The target was a fungal AMMECR1 domain-containing protein: MNLEDGLREYALTSALHDTRFSPISLKEVPSLTCTVSLLTDFEAAVSHLDWEIGKHGVWIEFRGKRGERRTATFLPQIASEQGWTKLETIDQLLRKGGYHDEPTQEMYGAIKLTRYQSKKAELTYSEYVAME

The starting binder was a nanobody: QVQLVESGGGLVQSGDSLRLSCTASGRTFSIMSVGWYRQAPGKRRELVADIDIFGKTDYADSVKGRFTISRDNTKDTVYLQMNSLKPEDTAVYYCNAATLFETETYWGKGTQVTVSS

A model of the two together, with the target as the first chain:
């Protein structure tokens, strides 16, 4: 699927099928702003601290107490918006993924971290109409 | 949202080879870490092999050199090539996938592999 077709399909899904919110109606369309975020530049990190606050989103994989795979992610802006250090951010990711004990150095060393970035574009309805 | 379907299991003799497949629907495998697990009767489920979004692999010691995990993202499929099979490899083999957006992982229903002596 090319990027344009993928964006079109995801926009419809977000507008009509996200159950956290009412589906968008035609009456409210002129007041909308569309924001698209693309996740880019996925890189394997060499440690749980090998990323930059404010630049990178962070995706961790780790094993729970029974050896089961668990994951969690925060988008790039989250740690800076929360005022977290890198280590606080990792601790929050572990909790989000279901690990509630105090992490050991062995746990930190076993975390597989993927860092990524995001790029945003935003368009209001009036801007869209002016392009036609 | 992701549905995983394993295939390729069966009954074979010691020394034989099998190739397991795990196919995803609903979302693409390209942004998923995928692993094969197995569970023999009376034992806990154990990791066999894992492959991340970059293609980096990891293996349980008991299968290193005999099993190979690989991925074909154009088919949303992950393979487990099992060579030099032993009776101790007899188990139900499960596919597990982890996605970026969810903290829960997905499991397939499993495929039986039986290795006779």
């Amino acid at each position: 699927m090319n990027l344009e077709d993928g964006l079109r399909e995801y926009a419809l899904t977000s507008a009509l099928h996200d159950t956290r919110f009412s589906p968008i109606s035609l009456k409210e369309v002129p007041s909308l702003t569309c924001t698209v975020s693309l996740l880019t530049d996925f890189e394997a990190a060499v440690s749980h601290l090998d990323w930059e606050i404010g630049k990178h989103g962070v995706w961790i994989e780790f094993r729970g107490k029974r050896g089961e795979r668990r994951t969690a992610t925060f988008l790039p802006q989250i740690a800076s918006e929360q005022g977290w250090t890198k280590l606080e951010t990792i601790d929050q990711l572990l909790r989000k993924g279901g690990y509630h004990d105090e992490p050991t150095q062995e746990m930190y060393g076993a975390i597989k971290l993927t860092r990524y970035q995001s790029k945003k574009a935003e368009l209001t309805y009036s801007e869209y109409v002016a392009m036609e | 949202q992701v549905q995983l379907v394993e295939s390729g299991g069966g009954l074979v003799q010691s020394g034989d080879s099998l190739r397991l497949s795990c196919t995803a629907s609903g979302r693409t495998f390209s942004i998923m870490s995928v692993g094969w697990y197995r569970q023999a009767p009376g034992k806990r489920r154990e990791l066999v092999a894992d492959i991340d979004i970059f293609g980096k692999t990891d293996y349980a010691d008991s299968v290193k050199g005999r099993f190979t995990i690989s991925r074909d993202n154009t088919k949303d499929t992950v393979y487990l090539q099992m060579n030099s099979l032993k009776p101790e490899d007899t188990a139900v083999y499960y596919c597990n996938a982890a996605t970026l957006f969810e903290t829960e992982t997905y499991w397939g229903k499993g495929t039986q592999v039986t290795v006779s002596s």

The site lay mostly on target strands, with an apolar patch around L39, W59, Y116 and the loop residue F42, and charged side chains at E61, R63, R69 and K112. The nanobody met target E61 and R69 with CDR1, covered the F42 to A44 loop with CDR2, and ran CDR3 across W59 and T71 to the helix residue K96. Numbering is sequential along each chain and follows no antibody scheme. All structures and effects were computed, with none measured by experiment.

Every swap was in the binder, and each mutant was compared with the best design so far, the template.

## G35I and T99S

In CDR1, G35 only grazed target R69, and in CDR3, T99 lay loosely against target W59 and T71. The mutant was predicted to bind better and became the template. I35 rested against R69, S99 made a backbone hydrogen bond to W59, and binder M32 settled onto target F42 and W59, although binder D50 lost its salt bridge to R69. Neither swap could be credited alone.

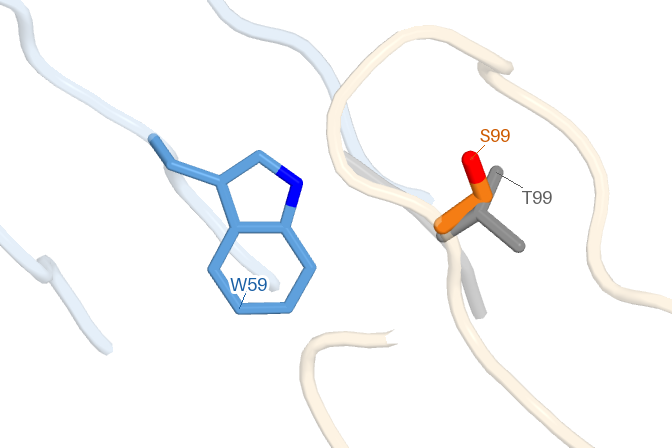
T99S beside target W59, with the old side chain gray, the new one orange and the target blue. These views use one predicted model apiece and draw its polar contacts as dashes; only those that persist from model to model count as bonds in the text.

## S33Y and F54W

S33 hydrogen-bonded to target R69, while F54 in CDR2 lay against target F42, E43, A44 and T114. The calculation strongly disfavored this pair and found no reliable pose. Both swaps added bulk, so crowding was a plausible cause.

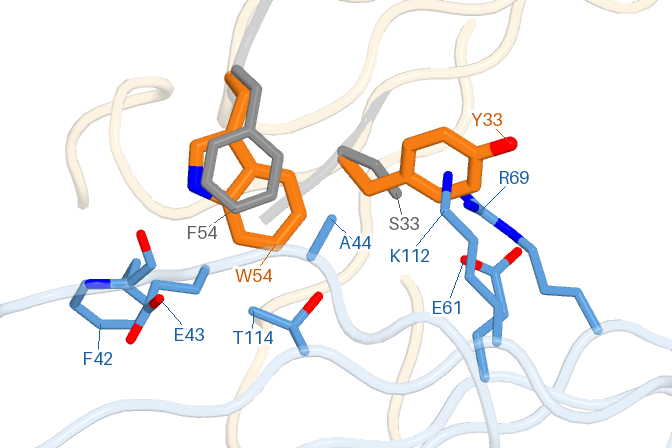
S33Y and F54W laid onto the template's pose, near target F42, E61, R69 and T114.

## M32V and T103A

M32 in CDR1 touched target F42 and W59. T103 in CDR3 paired its backbone with target T71 and leaned on T71, K96 and G97. The modelled interaction got much weaker. V32 reached only W59, and A103 kept only the backbone bond, suggesting that the shorter side chains gave up useful packing.

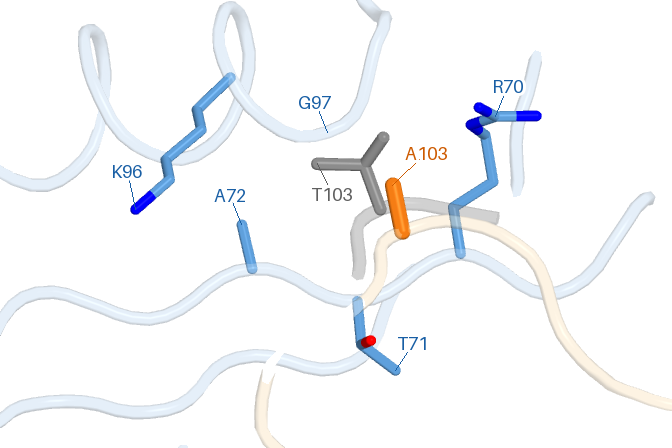
T103A with target T71, A72, K96 and G97.

## F29S and I35G

These CDR1 swaps replaced F29, which lay on target Y10, and returned I35, which lay on target R69, to glycine. The mutant was a better predicted binder, and both swaps were carried forward. Neither new residue held a lasting contact, but binder D50 regained its salt bridge to R69. Removing the isoleucine may have made room for that pairing.

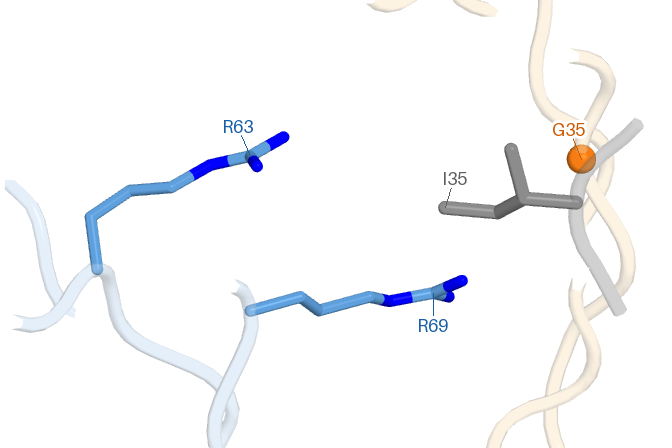
I35G near target R63 and R69.

## D50N and F54Y

In CDR2, D50 formed the salt bridge to target R69, and F54 covered the target's F42 loop and T114. Predicted binding was far worse. Neutral N50 scarcely reached R69. Y54 hydrogen-bonded to the backbone of target E43 and A44 but left T114, and target K112 switched its salt bridge from binder D52 to D58. The new bonds apparently did not repay the losses.

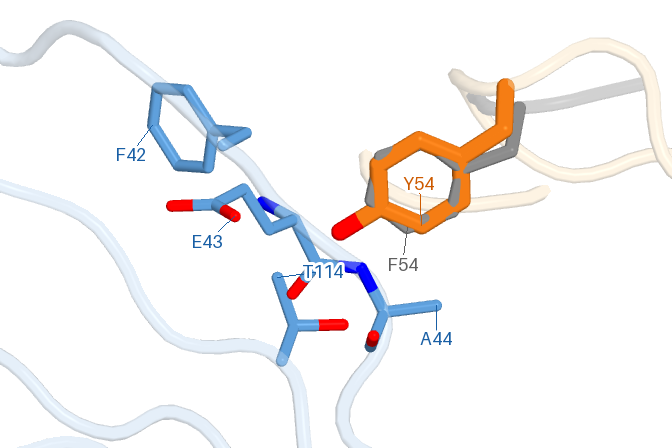
F54Y against target F42, E43, A44 and T114.

## F54L and N96M

F54 spanned the target's F42 loop and T114, while binder N96 in CDR3 hydrogen-bonded to target R69. Together the swaps were predicted to be strongly deleterious. L54 held the loop but missed T114, and M96 merely rested against R69. The shorter reach of leucine and the loss of asparagine's polar amide could both have contributed.

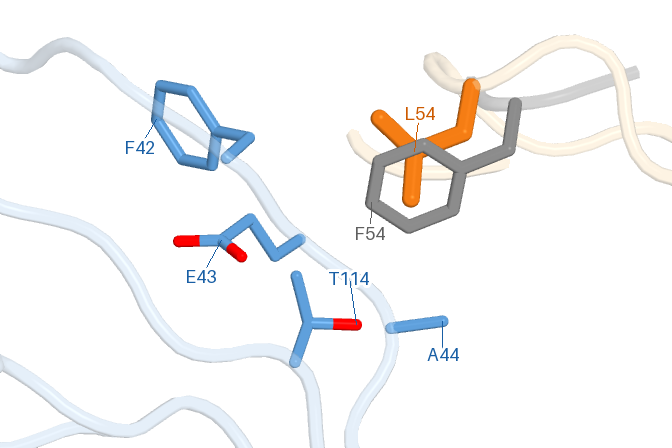
F54L against target F42, E43, A44 and T114.

## M32F, F101M and Y106G

M32 sat against target F42, W59 and T114. In CDR3, F101 touched target L39, and Y106 had no consistent partner. This was a much poorer predicted binder, and it could not be placed with confidence. A rigid ring may not fit where flexible methionine did, but the cause remained unresolved among the three swaps.

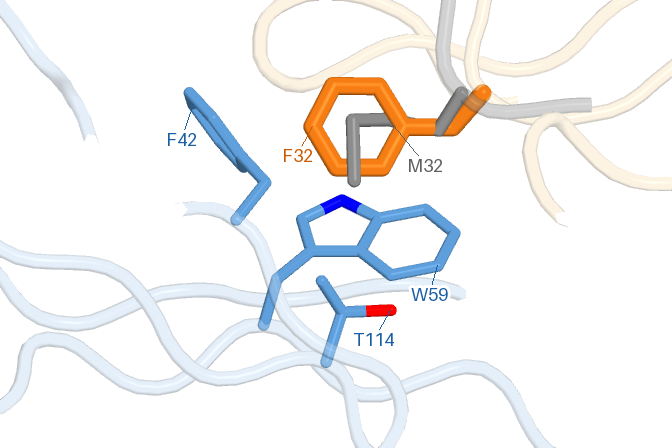
M32F with target F42, W59 and T114.

## F101S and T103S

F101 rested on target L39, while T103 bonded to the backbone of target T71 and touched K96 and G97. The calculation disfavored the mutant. S101 lost steady contact, and S103 still bonded to T71 but left K96 and G97. Serine probably offered too little apolar surface at one or both positions.

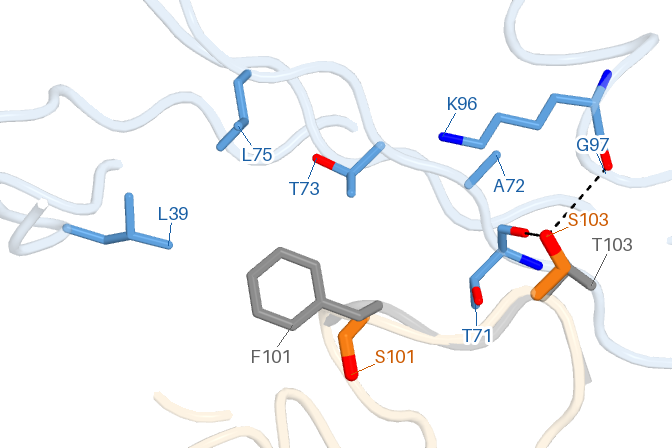
F101S and T103S near target L39, T71, K96 and G97.

## S33A, G55D and S99T

S33 hydrogen-bonded to target R69, G55 in CDR2 had no regular partner, and S99 by now only brushed target W59 and T71. The modelled interaction got stronger, and all three swaps entered the template.

The restored T99 made a backbone hydrogen bond to W59, A33 lightly touched target E61 and R69, and D55 made no lasting contact. Binder N96 gained a backbone bond to R69 and binder D52 nestled against target K112. However, binder T103 lost its backbone pairing, and D50 came near the like charge of target E61. A small residue at 33 may have let its neighbors settle, but the contacts did not single out a cause.

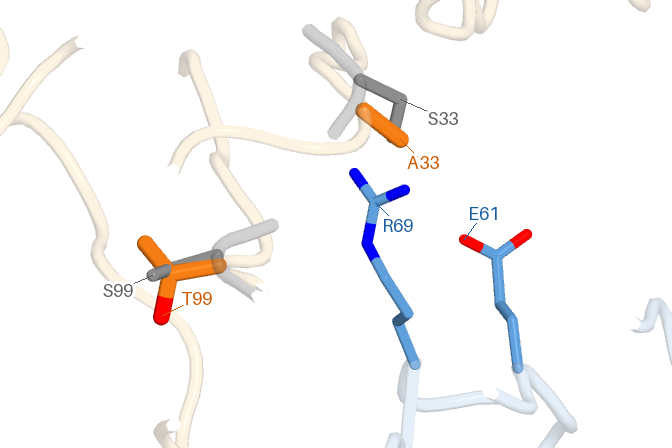
S33A and S99T with target E61 and R69.

## G35K and E102D

G35 lay just within reach of target R69, and E102 in CDR3 made a backbone hydrogen bond to target T71. The mutant was predicted to bind much worse. D102 kept that bond, but K35 put a positive charge beside target R63 and R69, and the binder's framework Y37 lost its hydrogen bond to R63. Repulsion at 35 was the likelier explanation.

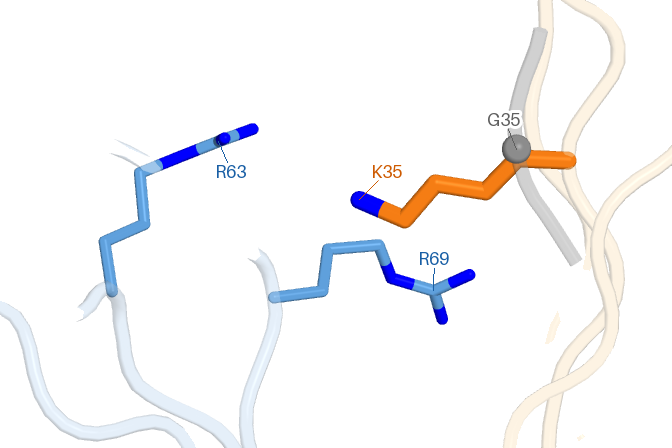
G35K beside target R63 and R69.

## A33E and D52T

A33 grazed target E61 and R69, while D52 lay against target K112 in a salt bridge. The pair was heavily disfavored by the calculation, and no dependable pose emerged. Threonine could not supply a charge for K112, and glutamate may have crowded the site or repelled E61.

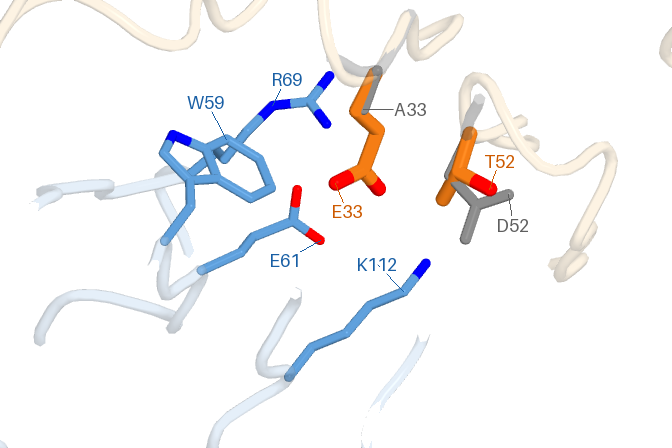
A33E and D52T laid onto the template's pose, near target W59, E61, R69 and K112.

## I53Y and F54V

Both CDR2 residues touched target F42, with F54 extending to E43, A44 and T114. The modelled interaction weakened greatly. In a shifted pose, Y53 hydrogen-bonded to T114 and the A44 backbone, while V54 lost hold of the target. Binder A98 and L100 also left target W59 and Y116, respectively. A ring at 53 seemed no substitute for one at 54.

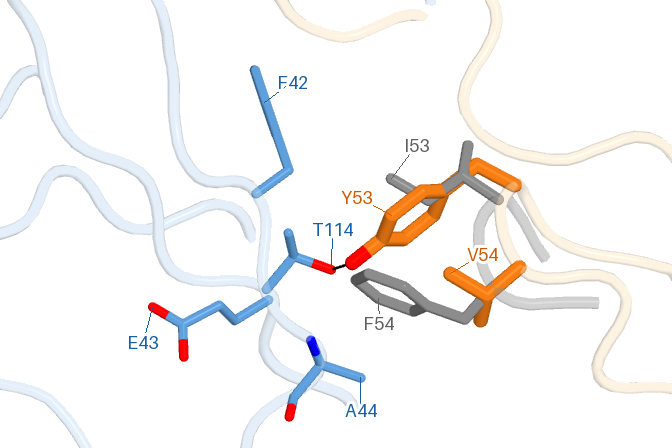
I53Y and F54V with target F42, E43, A44 and T114.

## D52L and F54W

D52 paired with target K112, and F54 lay across the target's F42 loop and T114. The result was a far poorer predicted binder. L52 had no stable contact, leaving K112 to binder D58. W54 touched only F42, which binder I53 no longer reached. The larger indole probably fitted the loop badly, on top of the loss of charge at 52.

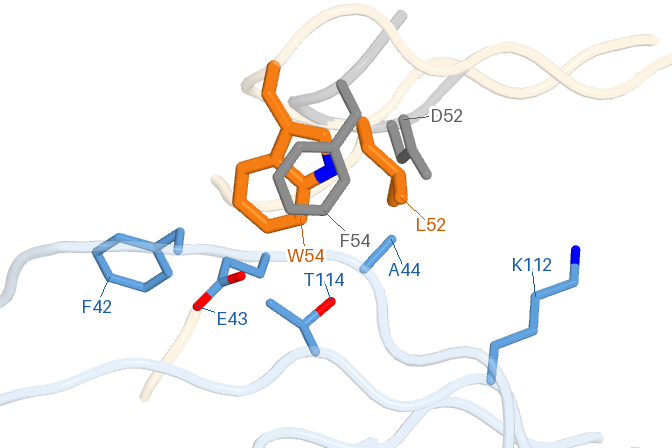
D52L and F54W near target F42, E43, A44, K112 and T114.

## A33Q and F54R

A33 sat lightly by target E61 and R69, and F54 covered the target's F42 loop and T114. These swaps were predicted to be highly deleterious, and the pose was uncertain. Arginine may have been a poor replacement for an apolar ring. Tyrosine, glutamate and glutamine at 33 had each now accompanied an unresolved pose, hinting at limited room, though none was tested alone.

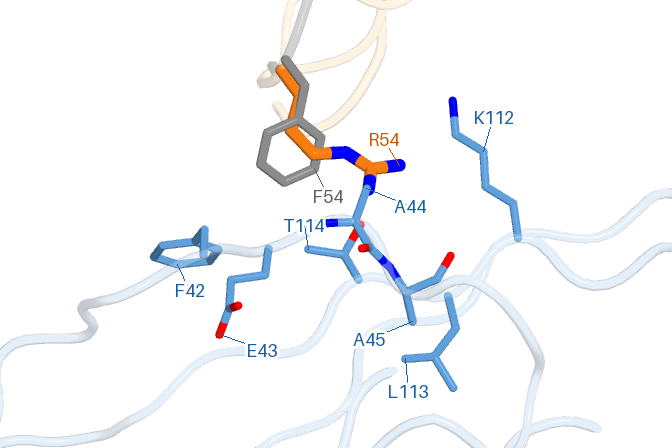
F54R laid onto the template's pose, near target F42, E43, A44 and T114.

## N96Y and L100F

Binder N96 hydrogen-bonded to target R69. L100 in CDR3 nestled among target F42, W59, T73 and Y116, with a backbone bond to W59. The calculation strongly disfavored the mutant. Y96 still bonded to R69, and F100 kept the leucine's partners and added target L39. However, the pose moved, and binder F101 lost L39. The larger rings may have won their contacts by displacing their neighbors.

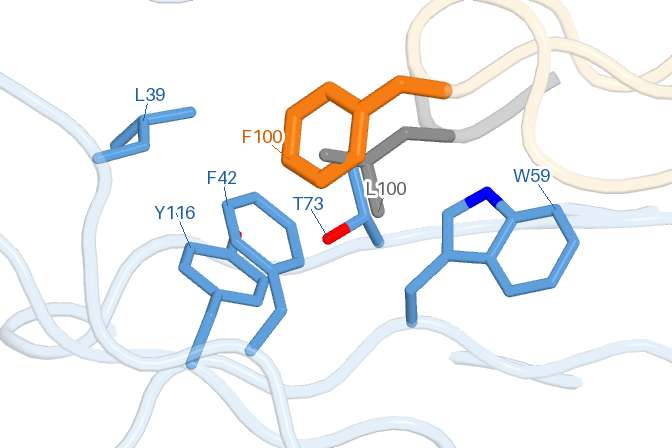
L100F among target L39, F42, W59, T73 and Y116.

## T99A and L100N

Both residues made backbone hydrogen bonds to target W59, and L100 also filled the apolar patch. The mutant was predicted to bind worse. A99 kept its bond, whereas N100 lost its own and only skimmed the patch. That pointed to asparagine, which is close to leucine in size but probably too polar for this surface.

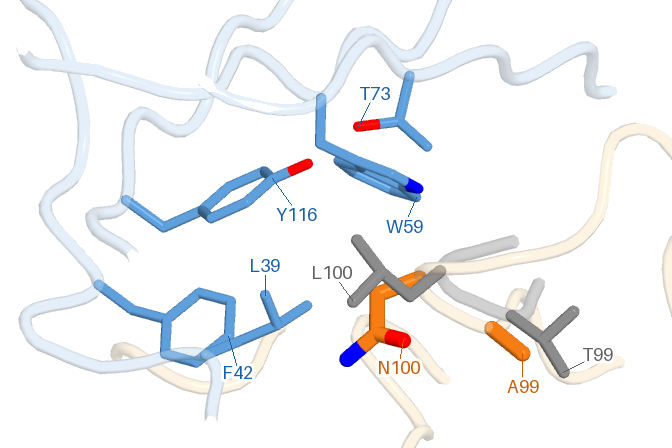
T99A and L100N with target L39, F42, W59, T73 and Y116.

## L100P and T105Q

L100 occupied the apolar patch and bonded to target W59, while T105 in CDR3 brushed target R69. The modelled interaction became far weaker. Q105 remained marginal, P100 touched only target L39 and W59, and the backbone bonds from both 99 and 100 disappeared. Proline lacks an amide hydrogen and restricts the backbone, so it probably disrupted this stretch of CDR3.

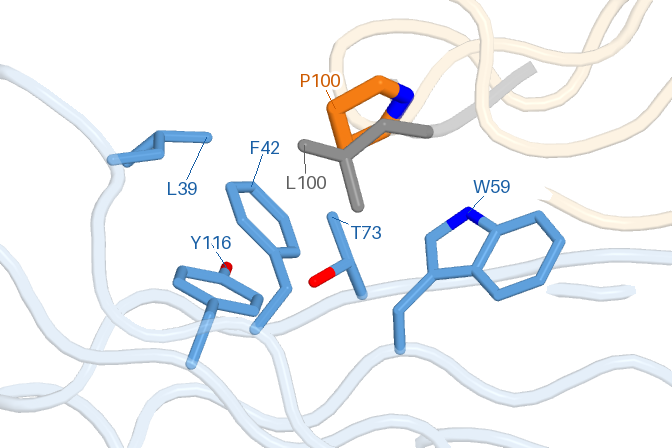
L100P among target L39, F42, W59, T73 and Y116.

## D50E and F54P

D50 paired with target R69 close to E61, and F54 lay over the target's F42 loop and T114. The combination was predicted to be strongly deleterious. E50 bridged both R69 and target K112 while staying near E61, but P54 touched only target E43. Binder N96 and A98 also lost contacts with R69. Those losses seemingly outweighed the added salt bridge.

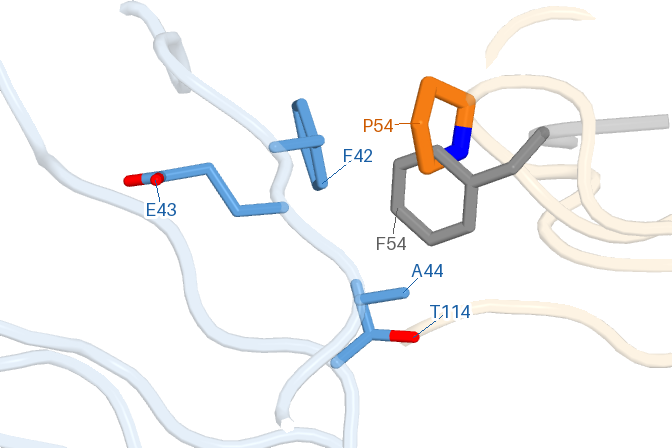
F54P against target F42, E43, A44 and T114.

## The resulting design

The best design was the mutant made by S33A, G55D and S99T: QVQLVESGGGLVQSGDSLRLSCTASGRTSSIMAVGWYRQAPGKRRELVADIDIFDKTDYADSVKGRFTISRDNTKDTVYLQMNSLKPEDTAVYYCNAATLFETETYWGKGTQVTVSS

Because positions 35 and 99 had reverted, it differed from the start only by F29S, S33A and G55D. It was predicted to bind far better than the starting nanobody, with a confidently modelled interface. None of the three new side chains made substantial contact, so their benefit was presumably indirect.

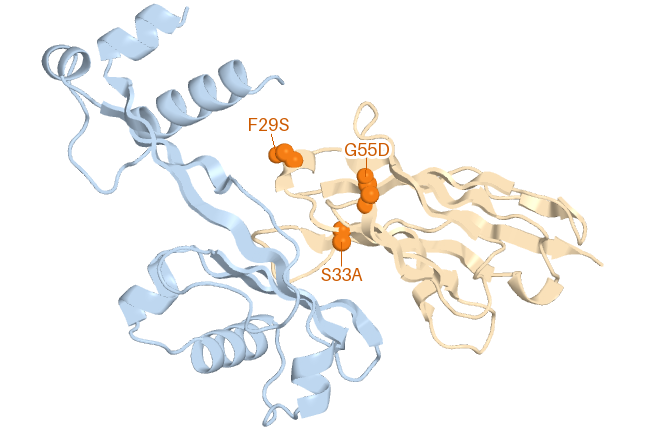
The final complex, with the target pale blue, the binder pale orange and side chains that differ from the start as orange spheres.

## What this target wants

The predictions favored apolar side chains of the right size on the target's F42 and W59 surface: phenylalanine at binder 54, leucine at 100 and methionine at 32, supported by I53. They also favored binder F101 against target L39, threonine at 103 against target K96, and a CDR3 backbone able to hydrogen-bond to target W59 and T71. Around that core, the preferred design paired binder D50 and N96 with target R69, binder D52 with target K112, and binder Y37 with target R63, while keeping 33 and 35 small.

The calculations argued against bulk at 33, positive charge at 35, loss of the acids at 50 and 52, and polar, aromatic or proline residues at 100. Every mutant that replaced F54 was strongly disfavored. Since swaps always came in combination, each of these preferences remains an inference.